User: The target is a DUF4287 domain-containing protein from Bacteroidota.

Target sequence: MSFQAYLDNIKTKTGNSADQFKKLAEKKGFVKKNDLTEGTKAGDIIKWLKEGYDLGHGHAMVLVAYFKGKRE

Starting antibody Fv, numbered sequentially along each chain: VH: QVQLVQSGAEVKKPGASVKVSCKASGYTFTKFIIHWVRQAPGQGLEWMGWILPESGNTNYAQKVQGRVTMTADTSTSTAYMDLRSLRSDDTAVYYCARLNTKTGLDVWGQGTTVTVSS VL: DIVMTQTPLSLSVTPGQPASISCKSSQSLVDIDGINDLYWYLQKPGQPPQLLIYEASNRFSGVPDRFSGSGSGTDFTLKISRVEAEDVGIYYCMQVIKVPPTFGQGTKVEIK

This is the structural model for those sequences.
């Protein structure tokens, strides 16, 4: 399954695209441009996604990679 | 007490439009995707599209792309499906259903019969 | 699109006897978390569909334990250990792993 297929599955589960999640993460102070903000760990984002959107670890890590600039 | 209540039956002529409502209660309407699924007489279930009420994000089945608009009014907790340029093969019962990320389509409306006849 | 194929399409069962319904998908339904995005619904006569089984094997709240789901990947099974009159209707499997979500053709269960 491709990286894009994982993003499509996240959209099917949550109704949000990866870009929409990135904007939410920026609003929370977790992400700036294509990187995590100083002092932010991947675990902080994973917890936020699990608690707010019921996303499992694998889906959350796909989004973390996307926030860090991965597109493929 | 989680509930989706749909608008009443509709009889339409070919070329007309129909707008079906789906009023939600007993949960946080904005947080759950609403799917629209139809069932022609004697046929199986056919997915039509979904909307996330919080954002207005939609995705439509290819067969109805260009003829359908799904909207949500968060102030009234009501989702709508507007199907235009009706044809006889649009005759069906139309359901709304809430998607729970874990359990799937766990709450369904009672269905709205739309009959398209000339 | 992911094709969902149910067998049989119709099933006539003596009350108290078991029933088994197969659902096969044209692609794997396992997500990146190892969860099977496969759901079972029952549509009783004159009613909307109702959820029975989520994530291939979990019974939804209020569903009797005579219903069980199993399988993984592309092959899934719904079993009714002892069919009762209230179990009559059409059973559908559904996938939501990718757009568009798709249903099986349905399996009509009747009492003989």
């Amino acid at each position: 399954m491709s990286f894009q297929a994982y993003l499509d599955n996240i959209k099917t589960k949550t109704g949000n695209s990866a870009d929409q999640f990135k904007k939410l993460a920026e609003k929370k102070g977790f992400v700036k441009k294509n990187d995590l903000t100083e002092g932010t760990k991947a675990g902080d984002i994973i917890k936020w996604l699990k608690e707010g959107y019921d996303l499992g670890h694998g889906h959350a890590m796909v989004l973390v990679a996307y926030f860090k600039g991965k597109r493929e | 007490q989680v509930q989706l209540v749909q608008s009443g039956a509709e009889v339409k002529k070919p070329g007309a439009s129909v707008k079906v409502s789906c009023k939600a209660s007993g949960y946080t309407f904005t947080k759950f995707i609403i799917h629209w699924v139809r069932q022609a007489p004697g046929q199986g279930l056919e997915w039509m599209g979904w909307i996330l009420p919080e954002s207005g994000n939609t995705n439509y089945a290819q067969k109805v792309q260009g003829r359908v608009t799904m909207t949500a009014d968060t102030s009234t907790s009501t989702a709508y499906m507007d199907l235009r340029s009706l044809r006889s093969d649009d005759t069906a019962v139309y359901y709304c259903a809430r998607l729970n990320t874990k359990t799937g389509l766990d709450v369904w409306g009672q269905g709205t019969t739309v009959t398209v006849s000339s | 699109d992911i094709v969902m194929t149910q067998t049989p399409l119709s099933l006539s069962v003596t009350p108290g006897q078991p029933a088994s319904i197969s659902c096969k998908s044209s692609q794997s339904l396992v997500d990146i978390d190892g969860i099977n995005d496969l759901y079972w619904y029952l549509q009783k006569p004159g009613q909307p569909p109702q959820l029975l089984i989520y994530e291939a094997s979990n019974r939804f709240s209020g569903v009797p334990d005579r219903f069980s789901g199993s399988g993984s990947g592309t092959d899934f099974t719904l079993k009714i250990s002892r069919v009762e009159a209230e179990d009559v209707g059409i059973y559908y499997c559904m996938q939501v792993i990718k757009v568009p979500p798709t249903f099986g053709q349905g399996t009509k269960v009747e009492i003989k």

Model: All structures and outcomes here are computed rather than measured, with each effect judged by comparing predicted interfaces.

User: VL Ile97, in CDR-L3, rests against target Met1 and hydrogen-bonds through its backbone to target Asn9. What does VL Ile97→Leu do?

Model: Predicted binding is essentially unchanged, so the starting design remains the parent. Leucine keeps both contacts, probably because it is similarly hydrophobic and the backbone bond needs no particular side chain.

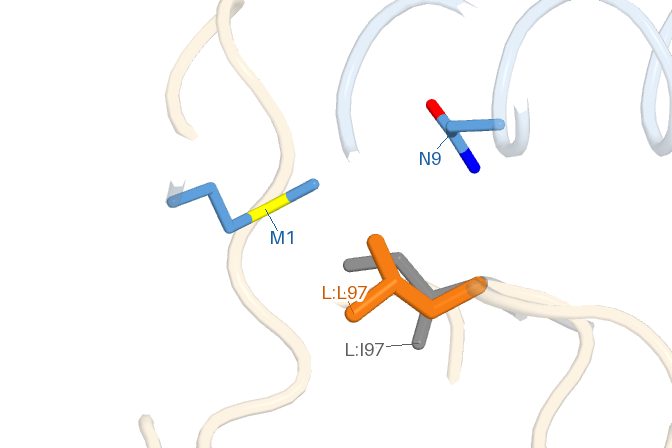
VL Ile97→Leu beside target Met1 and Asn9, with the old side chain gray, the new one orange and target residues blue. The close-ups each come from a single predicted structure, whose polar contacts are dashed; some don't hold up in repeat predictions, and the text doesn't count them.

User: VL Ile32, in CDR-L1, lies against target Tyr6, Gly58 and His59. What about VL Ile32→His?

Model: This design is predicted to bind far more weakly than the parent. No reliable bound arrangement emerges, which suggests that a flat, polar ring suits this helical patch poorly.

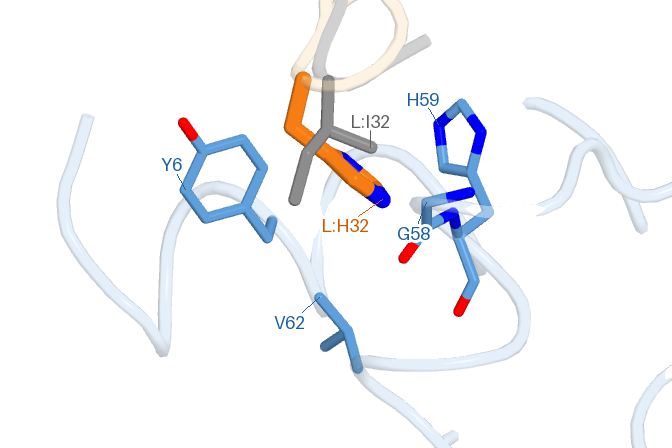
VL Ile32→His with target Tyr6, Gly58, His59 and Val62.

User: VH Lys102, in CDR-H3, only grazes target Asp54. How does VH Lys102→Arg fare?

Model: It is expected to make little difference and is not kept. Arginine also just brushes Asp54, preserving the charge without adding a firm contact.

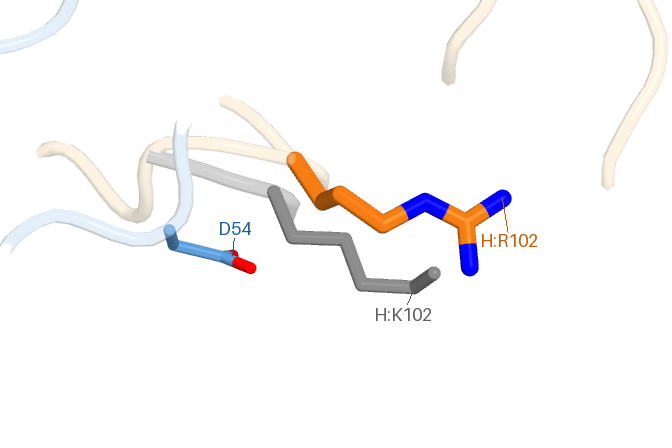
VH Lys102→Arg near target Asp54.

User: VL Asp31 forms a salt bridge with target Lys13 and touches His59. VL Asp33 touches target Gly56 and hydrogen-bonds to His59 and the Gly58 backbone. What follows from VL Asp31→Pro + VL Asp33→Tyr?

Model: The pair is expected to hurt badly, and the antibody can no longer be placed with confidence. Losing both carboxylates probably strips CDR-L1 of its polar anchors, though the effects of the two mutations cannot be separated here.

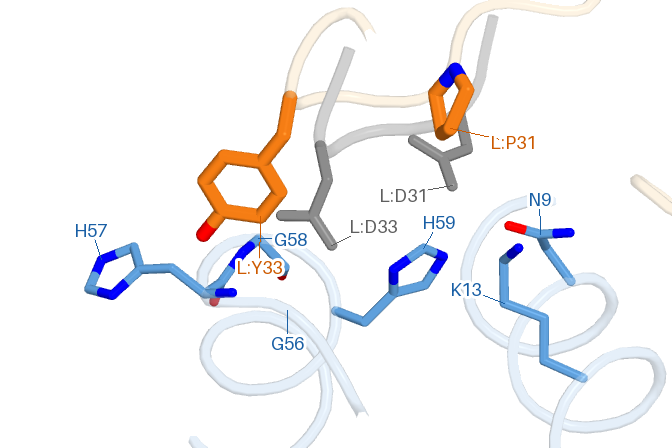
VL Asp31→Pro + VL Asp33→Tyr laid onto the parent's pose, near target Lys13, Gly56, Gly58 and His59.

User: VH Ile33, in CDR-H1, sits against target Thr14 and Gly15. What happens with VH Ile33→Tyr?

Model: The prediction is for much weaker binding, with no dependable pose. The aromatic ring may be too bulky for this spot, where a target helix gives way to a loop.

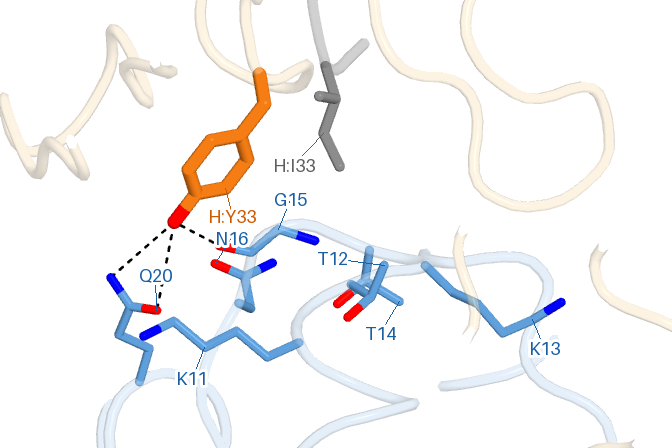
VH Ile33→Tyr with target Lys11 through Asn16, and Gln20.

User: VH Ser55, in CDR-H2, has no consistent contact with the target. And VH Ser55→Asn?

Model: This design is predicted to bind more tightly and becomes the parent. Asparagine hydrogen-bonds to Asn16 in a target loop, probably because its amide reaches farther than serine's hydroxyl. Elsewhere, VL Ile97 gains packing against target Asn9, and VL Val99 against target Asp8.

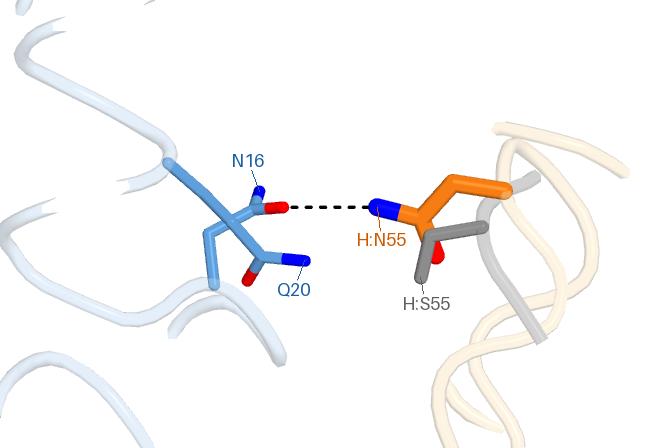
VH Ser55→Asn with target Asn16 and Gln20.

User: How does VL Ile32→Glu compare, where isoleucine meets target Tyr6, Gly58 and His59?

Model: It is expected to hurt a great deal. Glutamate keeps those neighbors, touches target Val62 and even hydrogen-bonds to Tyr6, but contacts with target Thr12 and Asn9 are lost elsewhere. Burying a charge against this largely nonpolar patch probably costs more than the hydrogen bond repays.

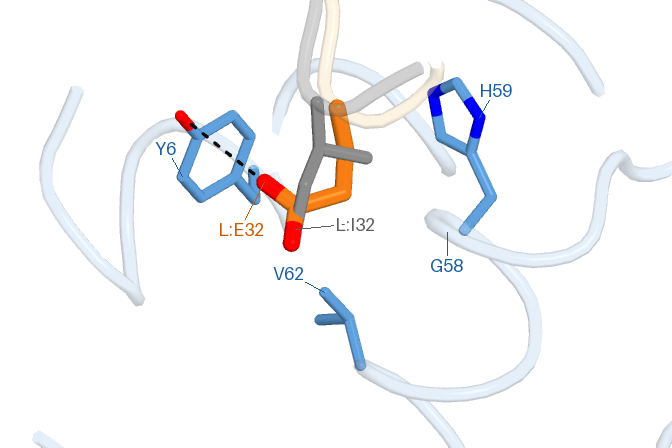
VL Ile32→Glu among target Tyr6, Gly58, His59 and Val62.

User: VL Val99, in CDR-L3, touches target Asp8 and bonds to it through its own backbone. What does VL Val99→Arg give?

Model: Predicted binding stays about level, so the parent stands. Arginine forms a salt bridge with Asp8, while some contacts with target Thr12 and Asn9 disappear. The gains and losses may simply cancel.

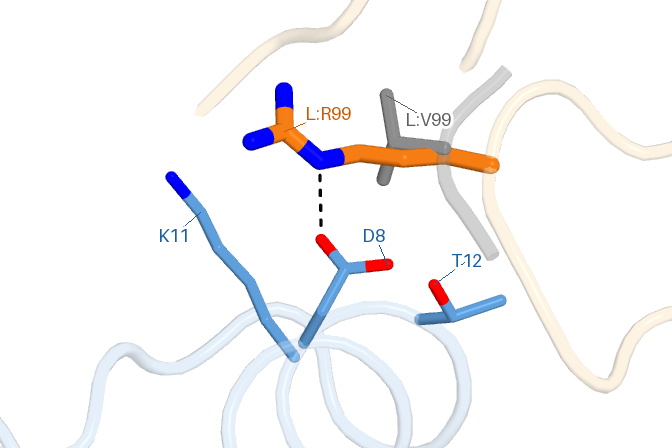
VL Val99→Arg with target Asp8, Lys11 and Thr12.

User: What about VL Asp33→Thr alone, replacing the aspartate that hydrogen-bonds to target His59 and the Gly58 backbone?

Model: The design is predicted to bind far more weakly, and its placement on the target becomes uncertain. A carboxylate suits the exposed backbone NH groups at the start of a helix, where Gly58 lies, and neutral threonine probably cannot stand in for it.

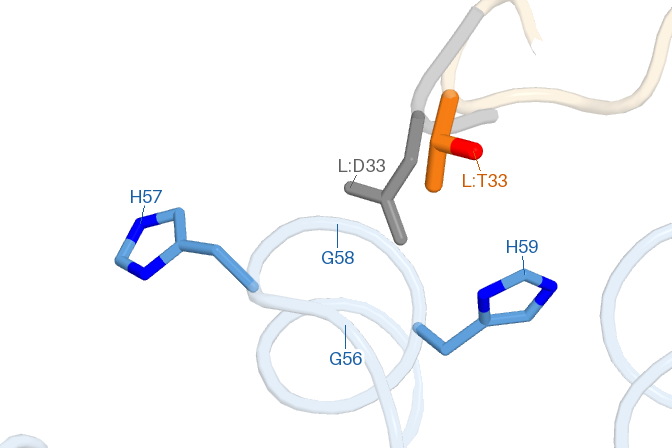
VL Asp33→Thr laid onto the parent's pose, beside target Gly56, His57, Gly58 and His59.

User: VL Ile32→Leu puts an isomer in place of the side chain touching target Tyr6, Gly58 and His59. What is the result?

Model: It is expected to hurt, though less than histidine or glutamate. Leucine meets target Tyr6, Gly58 and Val62 but loses His59, and VL Val99 lets go of target Asp8. The patch appears to select for isoleucine's shape as well as its hydrophobicity.

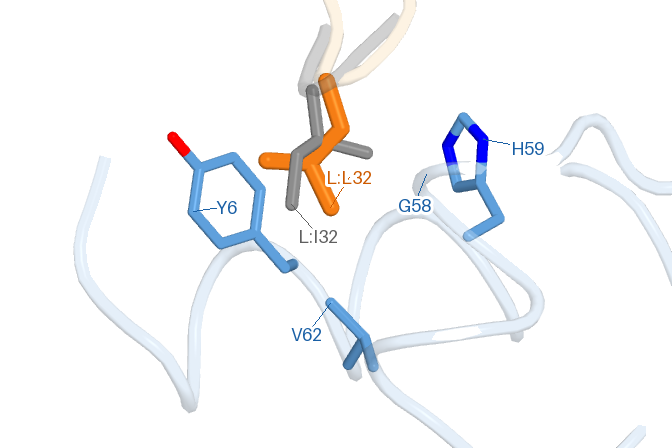
VL Ile32→Leu with target Tyr6, Gly58, His59 and Val62.

User: And VL Val99→Thr, where the parent's valine contacts target Asp8?

Model: Tighter binding is predicted, and this becomes the parent, with VH Asn55 retained. Threonine hydrogen-bonds to target Thr12 through both side chain and backbone, while the Asp8 contacts and a bond from VL Val96 to Thr12 drop away. The likely advantage is a hydroxyl added within nearly the same shape as valine.

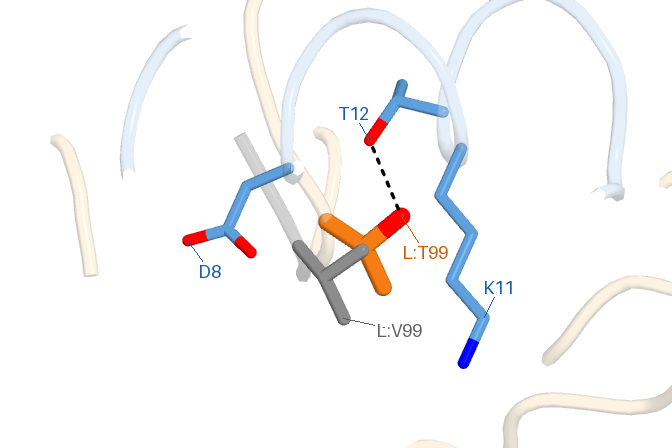
VL Val99→Thr beside target Asp8, Lys11 and Thr12.

User: VH Asn57, in CDR-H2, hydrogen-bonds to target Gln20 and the Gly15 backbone, while VL Ile97 contacts target Met1 and Asn9. What does VH Asn57→Met + VL Ile97→Tyr do?

Model: Together they are expected to hurt severely, leaving no trustworthy model of the complex. Methionine cannot reproduce the amide's hydrogen bonds, and tyrosine may crowd the target's N-terminus. Either or both could be responsible.

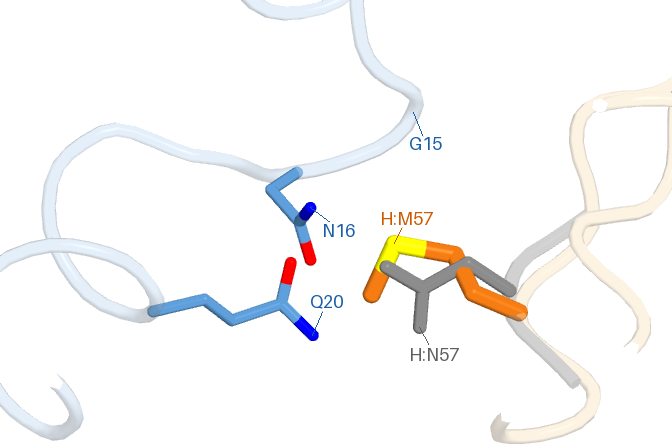
VH Asn57→Met laid onto the parent's pose, with target Gly15, Asn16 and Gln20.

User: VH Asn55 hydrogen-bonds to target Asn16. How does VH Asn55→Thr turn out?

Model: It is predicted to bind more weakly, so asparagine stays. Threonine makes only glancing contact with Asn16 and, like serine, seems too short to form the bond.

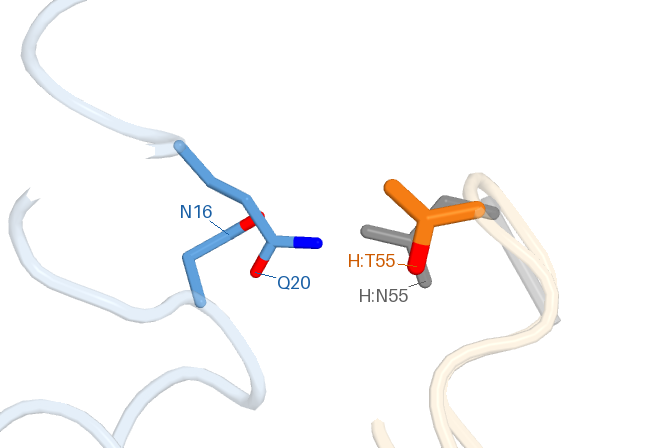
VH Asn55→Thr near target Asn16 and Gln20.

User: VH Ile33 touches target Thr14 and Gly15. VL Asp37, in CDR-L1, hydrogen-bonds to target Asn9 and forms a salt bridge with Lys13. What about VH Ile33→Gln + VL Asp37→Asn?

Model: The combination is expected to help, and both mutations pass into the parent. Glutamine hydrogen-bonds to the backbone of target Thr12 and Lys13 while still touching Gly15. Asparagine hydrogen-bonds to target Asn9 and Lys13, and VH Leu99 now rests against that lysine. A slender amide may satisfy the free carbonyls at the helix end, but neither mutation appears alone, so neither can take the credit.

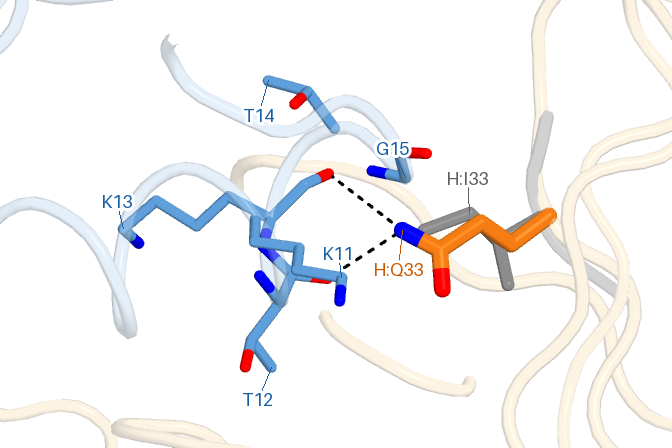
VH Ile33→Gln with target Lys11 through Gly15.

User: VL Asp31 pairs with target Lys13 and touches His59. What comes of VL Asp31→Tyr?

Model: This design is predicted to bind much more weakly. Tyrosine instead lies against target Met1, Tyr6 and Asn9 and hydrogen-bonds to the backbone of Ala5 and Tyr6. The salt bridge is gone, and VL Asp33 loses its hold on target Gly56 and His59. The new contacts apparently cannot make up for that polar network.

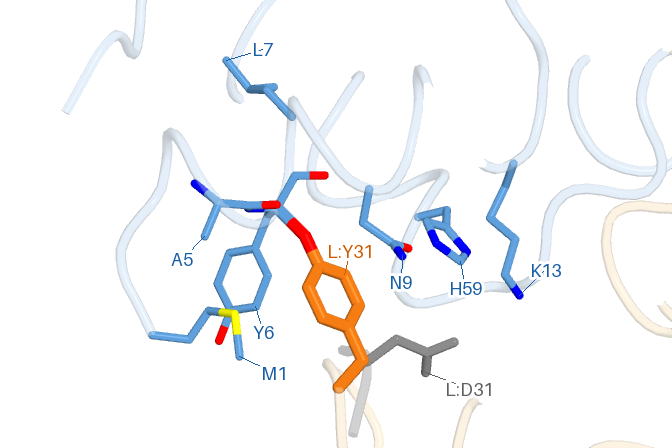
VL Asp31→Tyr with target Met1, Ala5, Tyr6, Asn9, Lys13 and His59.

User: Which design is best overall, and what does this target want from a binder?

Model: The best carries VH Ile33→Gln + VH Ser55→Asn + VL Asp37→Asn + VL Val99→Thr. It is predicted to bind far more tightly than the start, with a confidently modelled interface.

Its sequence: VH: QVQLVQSGAEVKKPGASVKVSCKASGYTFTKFQIHWVRQAPGQGLEWMGWILPENGNTNYAQKVQGRVTMTADTSTSTAYMDLRSLRSDDTAVYYCARLNTKTGLDVWGQGTTVTVSS VL: DIVMTQTPLSLSVTPGQPASISCKSSQSLVDIDGINNLYWYLQKPGQPPQLLIYEASNRFSGVPDRFSGSGSGTDFTLKISRVEAEDVGIYYCMQVIKTPPTFGQGTKVEIK

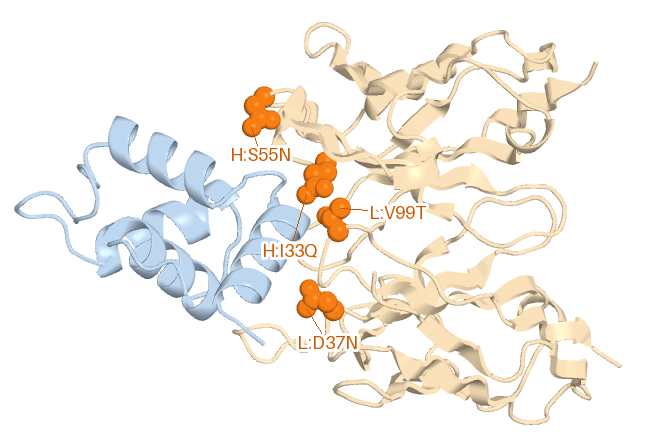
The whole final complex, with the target pale blue, the binder pale orange and side chains that differ from the start as orange spheres.

The predictions favor a CDR-L1 with two aspartates flanking an isoleucine: VL Asp31 for target Lys13, VL Ile32 for the patch formed by target Tyr6, Gly58, His59 and Val62, and VL Asp33 for target His59 and the Gly58 backbone.

Along the target's first helix and the stretch after it, they favor neutral hydrogen-bonding side chains of suitable reach: VL Thr99 for target Thr12, VH Asn55 for target Asn16, and, as a pair, VH Gln33 and VL Asn37 around target Lys13. VH Asn57 adds bonds to target Gly15 and Gln20, while VH Trp50 and Leu52 cover that glycine. Conservative swaps are tolerated at VL position 97 and VH position 102.

The predictions argue against replacing VL Asp31 or Asp33, putting charge, a polar ring or different branching at VL position 32, shortening VH Asn55, or placing a bulky ring at VH position 33.